The binder covers a surface made of short helical stretches and the loops beside them, on a DUF1398 domain-containing protein from a Chitinophagaceae bacterium. The binder is a nanobody, with three binding loops, CDR1 to CDR3, and is numbered sequentially along its chain. Every complex here is a model, and every binding outcome a prediction drawn from it.

Target: MQKLTSQQVREAEIRSSGQPFASYIKNLHQLGVDRYEVSLANGERKFTYSINQELVIPGNSTVRRHCSDVFELSAVAAAIARNKEGLTDYGKFLDEIAHAGVHTYTADVAGKQVIYNGKKVSEVYAEPIPSMDNE

Starting binder: DVQLVESGGGVVQPGGSLRLSCVASGYTLASGAVGWYRQAPGKEREKVAHIYYRGYTDYADSAKGRFTISRDESKNTVYLQMNSLRPEDTAAYYCRAIFQYTDDDYWGQGTLVTVSS

Predicted structure:
């Protein structure tokens, strides 16, 4: 009875309109989402919820990205900074980190961090999700 | 549900002007990137202009100096003011909204602009 649907995720996205990323993460947490992983090549999102249940949402069918095999941590950090400053939209942000060698990223909803992964297991950059409100 | 409706297309002489409107329902346009795209017959769809959630704008080279994208948040509407129109601006023009944190996007049905004498 507790199956997460793509409609519920879309509703959480809409409720987060104009709010910081942490608000989107909070809304997903309220739906029972533990984490989600984004594949940079095609934008596919895999949500893990309610202990090892999964919902897979296909990416935008018009987008394909080449992900570099060279992981450049400083370029990843710079792309994140540009996006936080409002200089890039989500699609351009993904383009930039894919060129910097990111193949997937995981939003750890429960752990309040985003983990950017290159092709190799050792290629990792972690960024905390700022707390919005503890009350 | 989310819906984008374009209007303001039509037939205009070279040198003329048109203002396109894109009205959203079920989605707040100020929350992400919103843009105008166009597709001429036999060509790939191309970006014309974007406006980002902080009001920063970005234009294709072909639009710079002639087109202005703007947003009216109170009407949940994005505009494209097109001046000094040329025959090569003839295309179907589409409004696109990109959600801020996901690859989801929404497209309108398009409005046709024809520039001819």
């Amino acid at each position: 009875m507790q199956k997460l649907t793509s409609q519920q995720v879309r509703e959480a996205e809409i409720r987060s309109s104009g709010q910081p990323f942490a608000s989107y993460i909070k809304n997903l947490h309220q739906l029972g989402v533990d984490r989600y992983e984004v594949s940079l090549a095609n934008g596919e999102r895999k949500f893990t919820y309610s202990i090892n249940q999964e919902l897979v949402i296909p990416g935008n069918s018009t987008v394909r990205r080449h992900c570099s095999d060279v992981f450049e941590l400083s370029a990843v950090a710079a792309a994140i900074a540009r996006n936080k400053e409002g200089l890039t939209d989500y699609g351009k942000f993904l383009d930039e980190i894919a060129h910097a060698g990111v193949h997937t990223y995981t939003a750890d909803v429960a752990g309040k961090q985003v983990i950017y992964n290159g092709k190799k297991v050792s290629e990792v950059y972690a960024e905390p999700i700022p707390s919005m409100d503890n009350e | 549900d989310v819906q984008l409706v374009e209007s303001g297309g039509g037939v205009v002489q070279p040198g003329g002007s048109l203002r396109l409107s894109c009205v959203a329902s079920g989605y707040t346009l100020a929350s992400g990137a919103v843009g105008w795209y166009r597709q001429a017959p036999g060509k790939e769809r191309e970006k014309v202009a974007h406006i980002y959630y902080r009001g920063y704008t970005d234009y294709a080279d072909s639009a710079k100096g002639r087109f202005t994208i703007s947003r009216d948040e109170s009407k949940n509407t994005v505009y494209l003011q097109m001046n000094s129109l040329r025959p090569e601006d003839t295309a179907a023009y589409y409004c696109r909204a990109i959600f801020q944190y996901t690859d989801d996007d929404y497209w309108g049905q398009g409005t046709l602009v024809t520039v001819s004498s």

Each candidate carries mutations of the parent, the best binder so far, and is compared with it.

## Candidate 1: CDR3

With isoleucine in place of Asp103 and lysine in place of Asp104, the nanobody is predicted to bind more weakly. The aspartates form salt bridges with the target's Arg65 and Arg45, respectively. Losing both probably hurts, but the new pose is too uncertain to interpret. The parent stays.

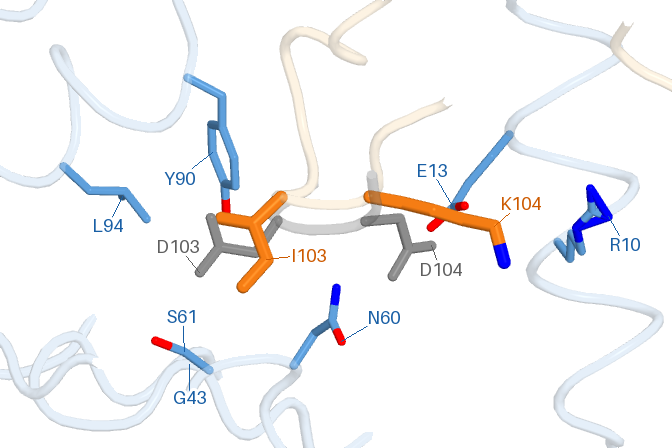
Ile103 and Lys104 near target Glu13 and Tyr90, with old side chains gray, new ones orange and target residues blue. In every panel, a dashed line is a polar contact in that particular model; some don't hold up in repeat predictions, and the text doesn't count them.

## Candidate 2: All three loops

Asparagine in place of Thr28, serine in place of Tyr53, phenylalanine in place of Tyr101 and serine in place of Thr102 together raise computed binding. Asn28 gains a backbone hydrogen bond to target Ser17, and Ser53 trades packing on Gly86 for a hydrogen bond. Phe101 loses the tyrosine's hydrogen bonds but still lies against target Pro20, Phe21 and Tyr24, a patch suited to a nonpolar ring. Both it and Ser102 now hydrogen-bond to target Glu13. All four carry forward, their separate effects unknown.

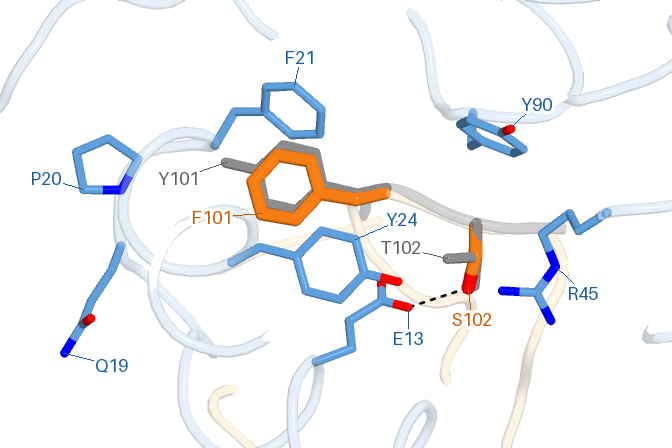
Phe101 and Ser102 with target Glu13, Pro20, Phe21 and Tyr24.

## Candidate 3: Position 56

Computed binding goes up with asparagine in place of Tyr56. The tyrosine has no lasting contact, whereas the shorter amide rests against target Leu87 and hydrogen-bonds to its backbone, plausibly anchoring CDR2. This becomes the parent.

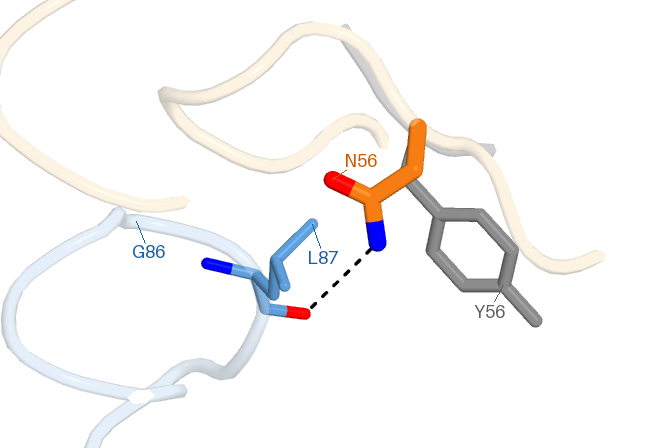
Asn56 beside target Gly86 and Leu87.

## Candidate 4: CDR2

A candidate with glycine in place of Arg54 and glutamate in place of Asp58 is predicted to bind more tightly. Gly54 gives up a salt bridge to target Glu85 but retains the backbone hydrogen bond to Gly86. Glu58, one carbon longer than the aspartate, reaches target Lys92 for a new salt bridge. Either may account for the gain, and both are kept.

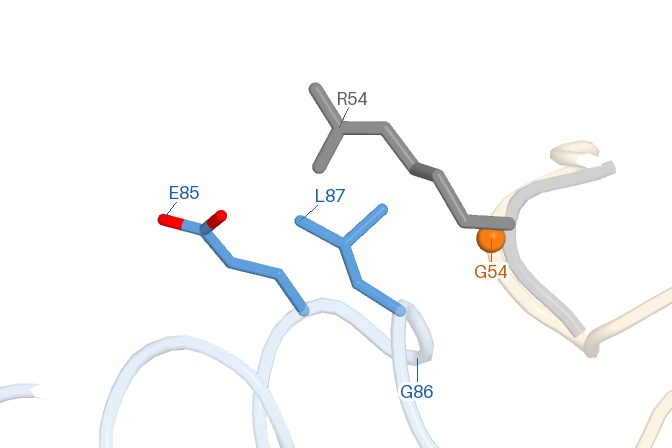
Gly54 beside target Glu85, Gly86 and Leu87.

## Candidate 5: Position 33

Lysine in place of Ala33 sends computed binding sharply down. The alanine just grazes target Asp89, but lysine makes no salt bridge there. Instead the binder shifts and its Asn28 loses Ser17, suggesting too little room for a long side chain. The parent stays.

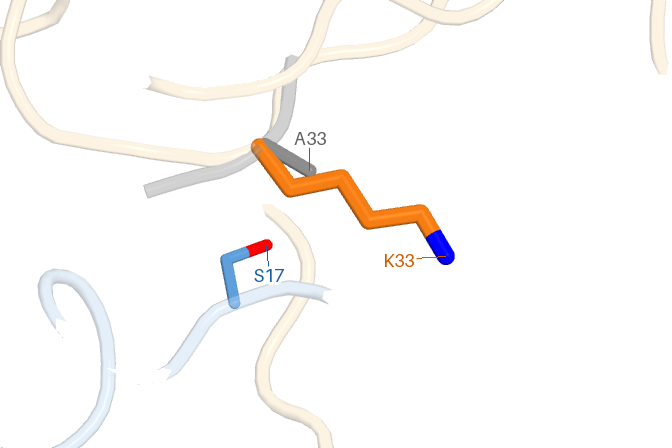
Lys33 and target Ser17, with the parent overlaid on the new pose.

## Candidate 6: Position 102

With asparagine in place of Ser102, the binder is predicted to bind much more weakly. Asparagine still hydrogen-bonds to target Glu13 and also touches Arg45, but the binder's backbone bonds from positions 100 and 102 to Glu13 disappear. The larger side chain may displace the loop. Serine remains.

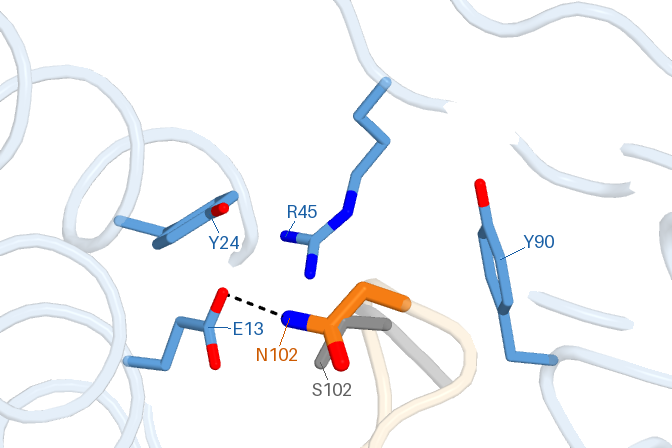
Asn102 among target Glu13, Tyr24, Arg45 and Tyr90.

## Candidate 7: CDR2

Asparagine in place of Ser53 and tyrosine in place of Gly54 lower computed binding greatly. The backbone bond to target Gly86 goes, neither new residue holds a contact, and the binder's Tyr52 leaves Leu87 and Thr88. Added bulk may keep the two loops apart. Neither mutation is kept.

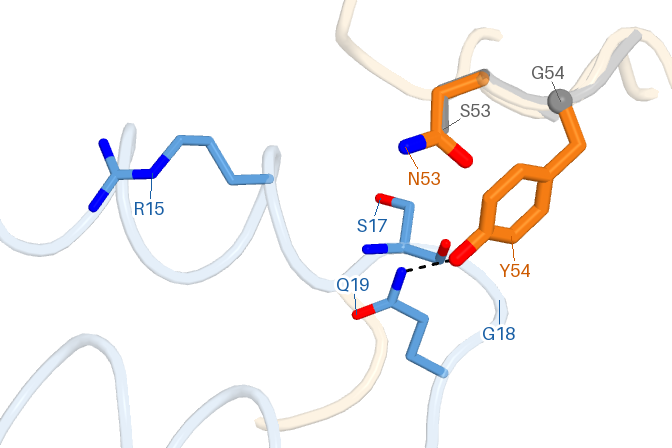
Asn53 and Tyr54 with target Ser17, Gly18 and Gln19, the parent overlaid.

## Candidate 8: Positions 28 and 106

Computed binding goes down with aspartate in place of Asn28 and valine in place of Tyr106. Asp28 loses asparagine's hold on target Ser17 and Gly18. Valine still touches target Arg10 but, lacking a hydroxyl, cannot repeat tyrosine's hydrogen bond. Either loss could matter, and the parent stays.

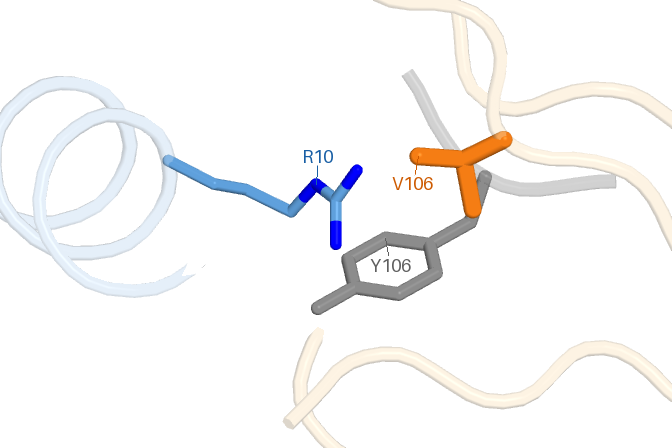
Val106 and target Arg10, the parent overlaid.

## Candidate 9: CDR1 and CDR2

This candidate has serine in place of Gly26, lysine in place of Tyr52, aspartate in place of Ser53 and serine in place of Glu58, and is predicted to bind far more weakly. Tyr52's packing on target Leu87, Thr88 and Asp89 is lost, as is Glu58's salt bridge to Lys92. In the shifted pose, Asp53 meets target Ser17 and Ser26 has no steady partner. All four are dropped.

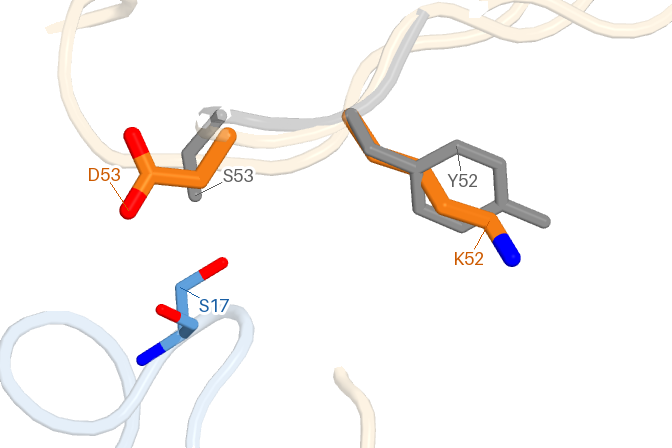
Lys52 and Asp53 with target Ser17, the parent overlaid.

## Candidate 10: Position 52

Lysine in place of Tyr52, now alone, drives computed binding far down. Again the contacts with target Leu87, Thr88 and Asp89 vanish and the binder moves. A flexible, charged chain apparently cannot replace the flat ring, even with an aspartate nearby. Tyrosine remains.

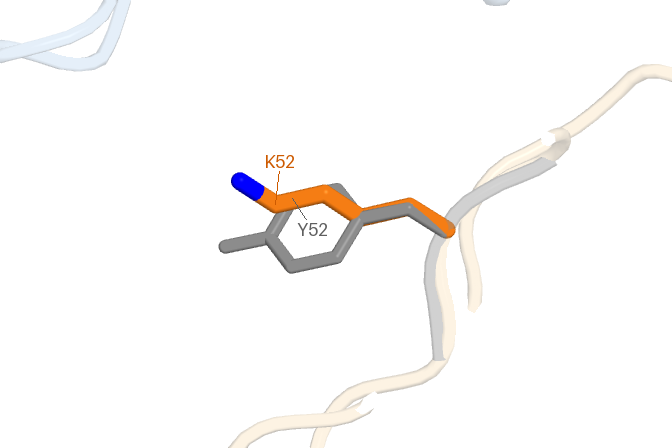
Lys52 with the parent overlaid, and no target residue near enough to draw.

## Candidate 11: Position 32

Serine in place of Gly32 gives a candidate predicted to bind more tightly. Neither residue steadily touches the target, but the binder's Tyr27 gains packing on Ile14, and its Ala33 on Asp89. Serine, less flexible than glycine, may help by shaping CDR1. It carries forward.

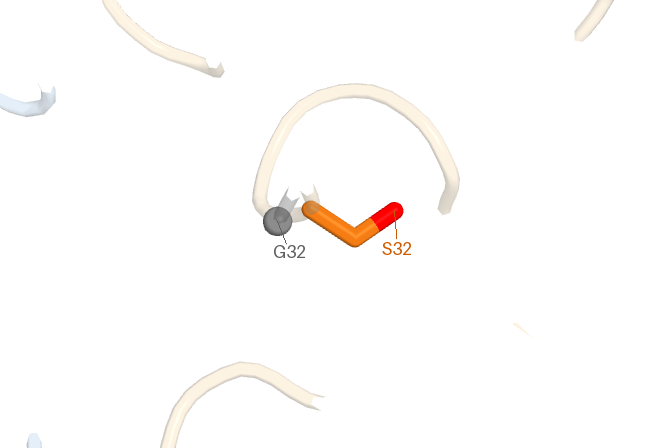
Ser32, with no target residue near enough to draw.

## Candidate 12: Positions 31 and 98

With glycine in place of Ser31 and leucine in place of Ile98, computed binding goes up. Position 31 surrenders a hydrogen bond to target Gly18's backbone, while the binder's Gln100 gains one. Leucine rests on target Asp89 as isoleucine did. These contacts do not clearly explain the gain. Both mutations join the parent.

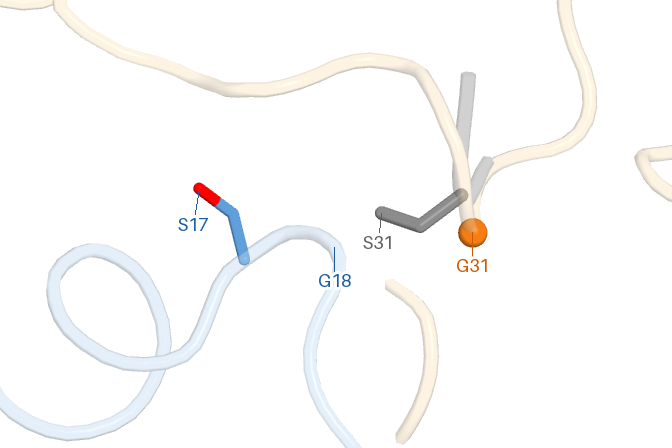
Gly31 beside target Ser17 and Gly18.

## Candidate 13: Position 31

Aspartate in place of Gly31 makes computed binding drop steeply. Glycine's faint contact with target Gly18 goes, as does the hydrogen bond from the binder's His50 to Asp89. A charged group without a partner may be costly so near the target's backbone. Glycine stays.

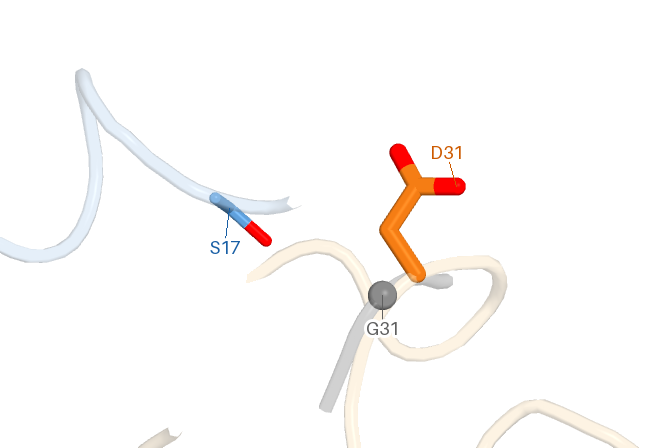
Asp31 and target Ser17, the parent overlaid.

## Candidate 14: Positions 33 and 105

Given proline in place of Ala33 and serine in place of Asp105, the nanobody is predicted to bind more tightly. Proline's compact ring sits against target Asp89, which alanine only brushes in the parent. Position 105 loses a backbone bond to target Arg10, and the binder's Phe99 moves from Arg10 and Ile14 to Ser16 and Tyr24. The pair carries forward, with no way to divide the credit.

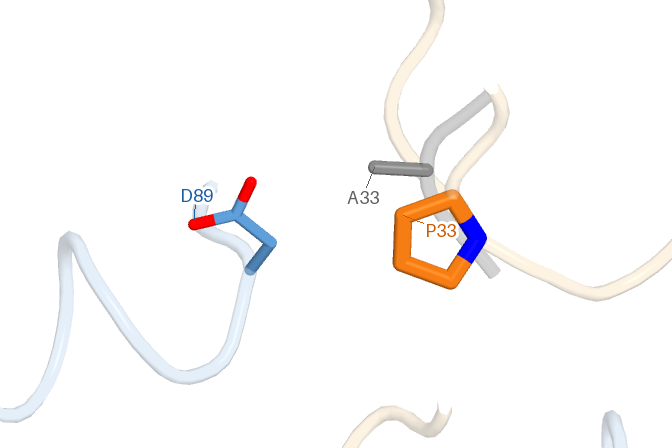
Pro33 and target Asp89.

## Candidate 15: Positions 52 and 106

Computed binding goes down sharply with tryptophan in place of Tyr52 and isoleucine in place of Tyr106. Tryptophan covers the same three target residues, but the binder's His50 and Asn56 lose their hydrogen bonds, perhaps crowded by the larger ring. Ile106 scarcely reaches target Arg10, whereas tyrosine lies against both Arg10 and Ile14. The parent stays.

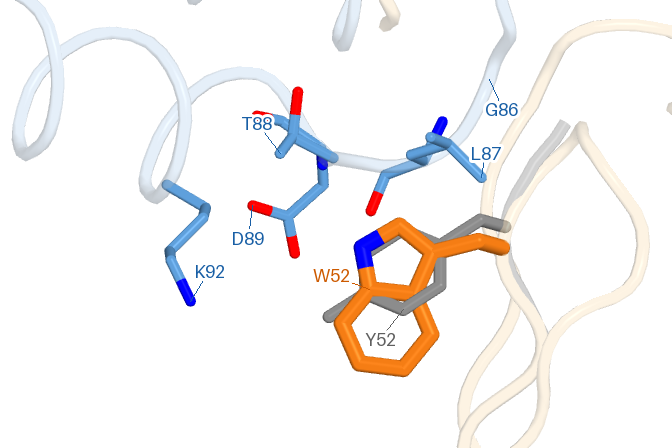
Trp52 with target Leu87, Thr88 and Asp89.

## Candidate 16: Positions 54 and 102

With leucine in place of Gly54 and isoleucine in place of Ser102, the candidate is predicted to bind much more weakly. Leu54 keeps the backbone bond to target Gly86 and adds packing on Leu87. Ile102 presses against target Glu13 and Arg45 but loses serine's hydrogen bond. Nonpolar bulk between two charges is a plausible cause, though leucine may contribute. Neither is kept.

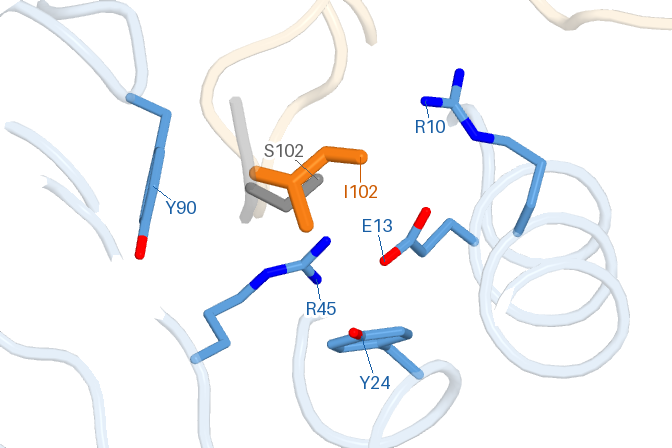
Ile102 among target Glu13, Tyr24, Arg45 and Tyr90.

## What the target wants

The best design is candidate 14, predicted to bind far more tightly than the starting nanobody, with a confidently modeled interface.

Final binder: DVQLVESGGGVVQPGGSLRLSCVASGYNLAGSPVGWYRQAPGKEREKVAHIYSGGNTEYADSAKGRFTISRDESKNTVYLQMNSLRPEDTAAYYCRALFQFSDDSYWGQGTLVTVSS

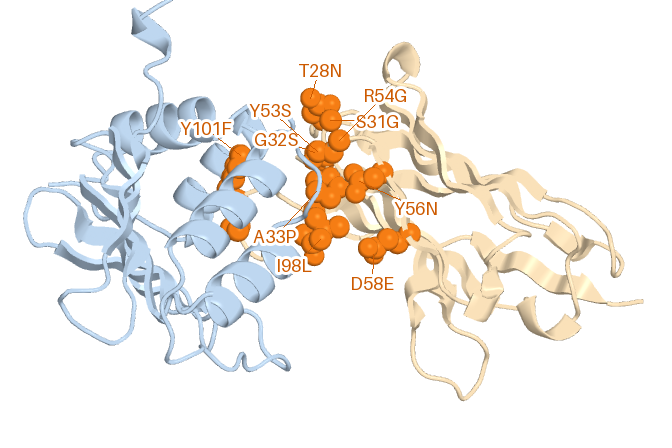
The final complex, target pale blue and binder pale orange, with side chains changed from the start as orange spheres.

Against the target's loop from Gly86 to Asp89, the predictions favor tyrosine at binder position 52, asparagine at 56, a compact residue at 33, and small residues at 53 and 54 that let backbone meet backbone. The best design also pairs Glu58 with target Lys92 and Asp104 with target Arg45.

Across the rest of the site, they favor aromatic rings at binder positions 99 and 101 against target Tyr24, serine at 102 for Glu13, and tyrosine at 106 over Arg10 and Ile14. In CDR1 they favor asparagine at 28 for target Ser17, glycine at 31 and serine at 32. Several of these preferences rest on combined mutations. The clearest things to avoid, each tested alone, are lysine at 33 or 52, aspartate at 31 and asparagine at 102.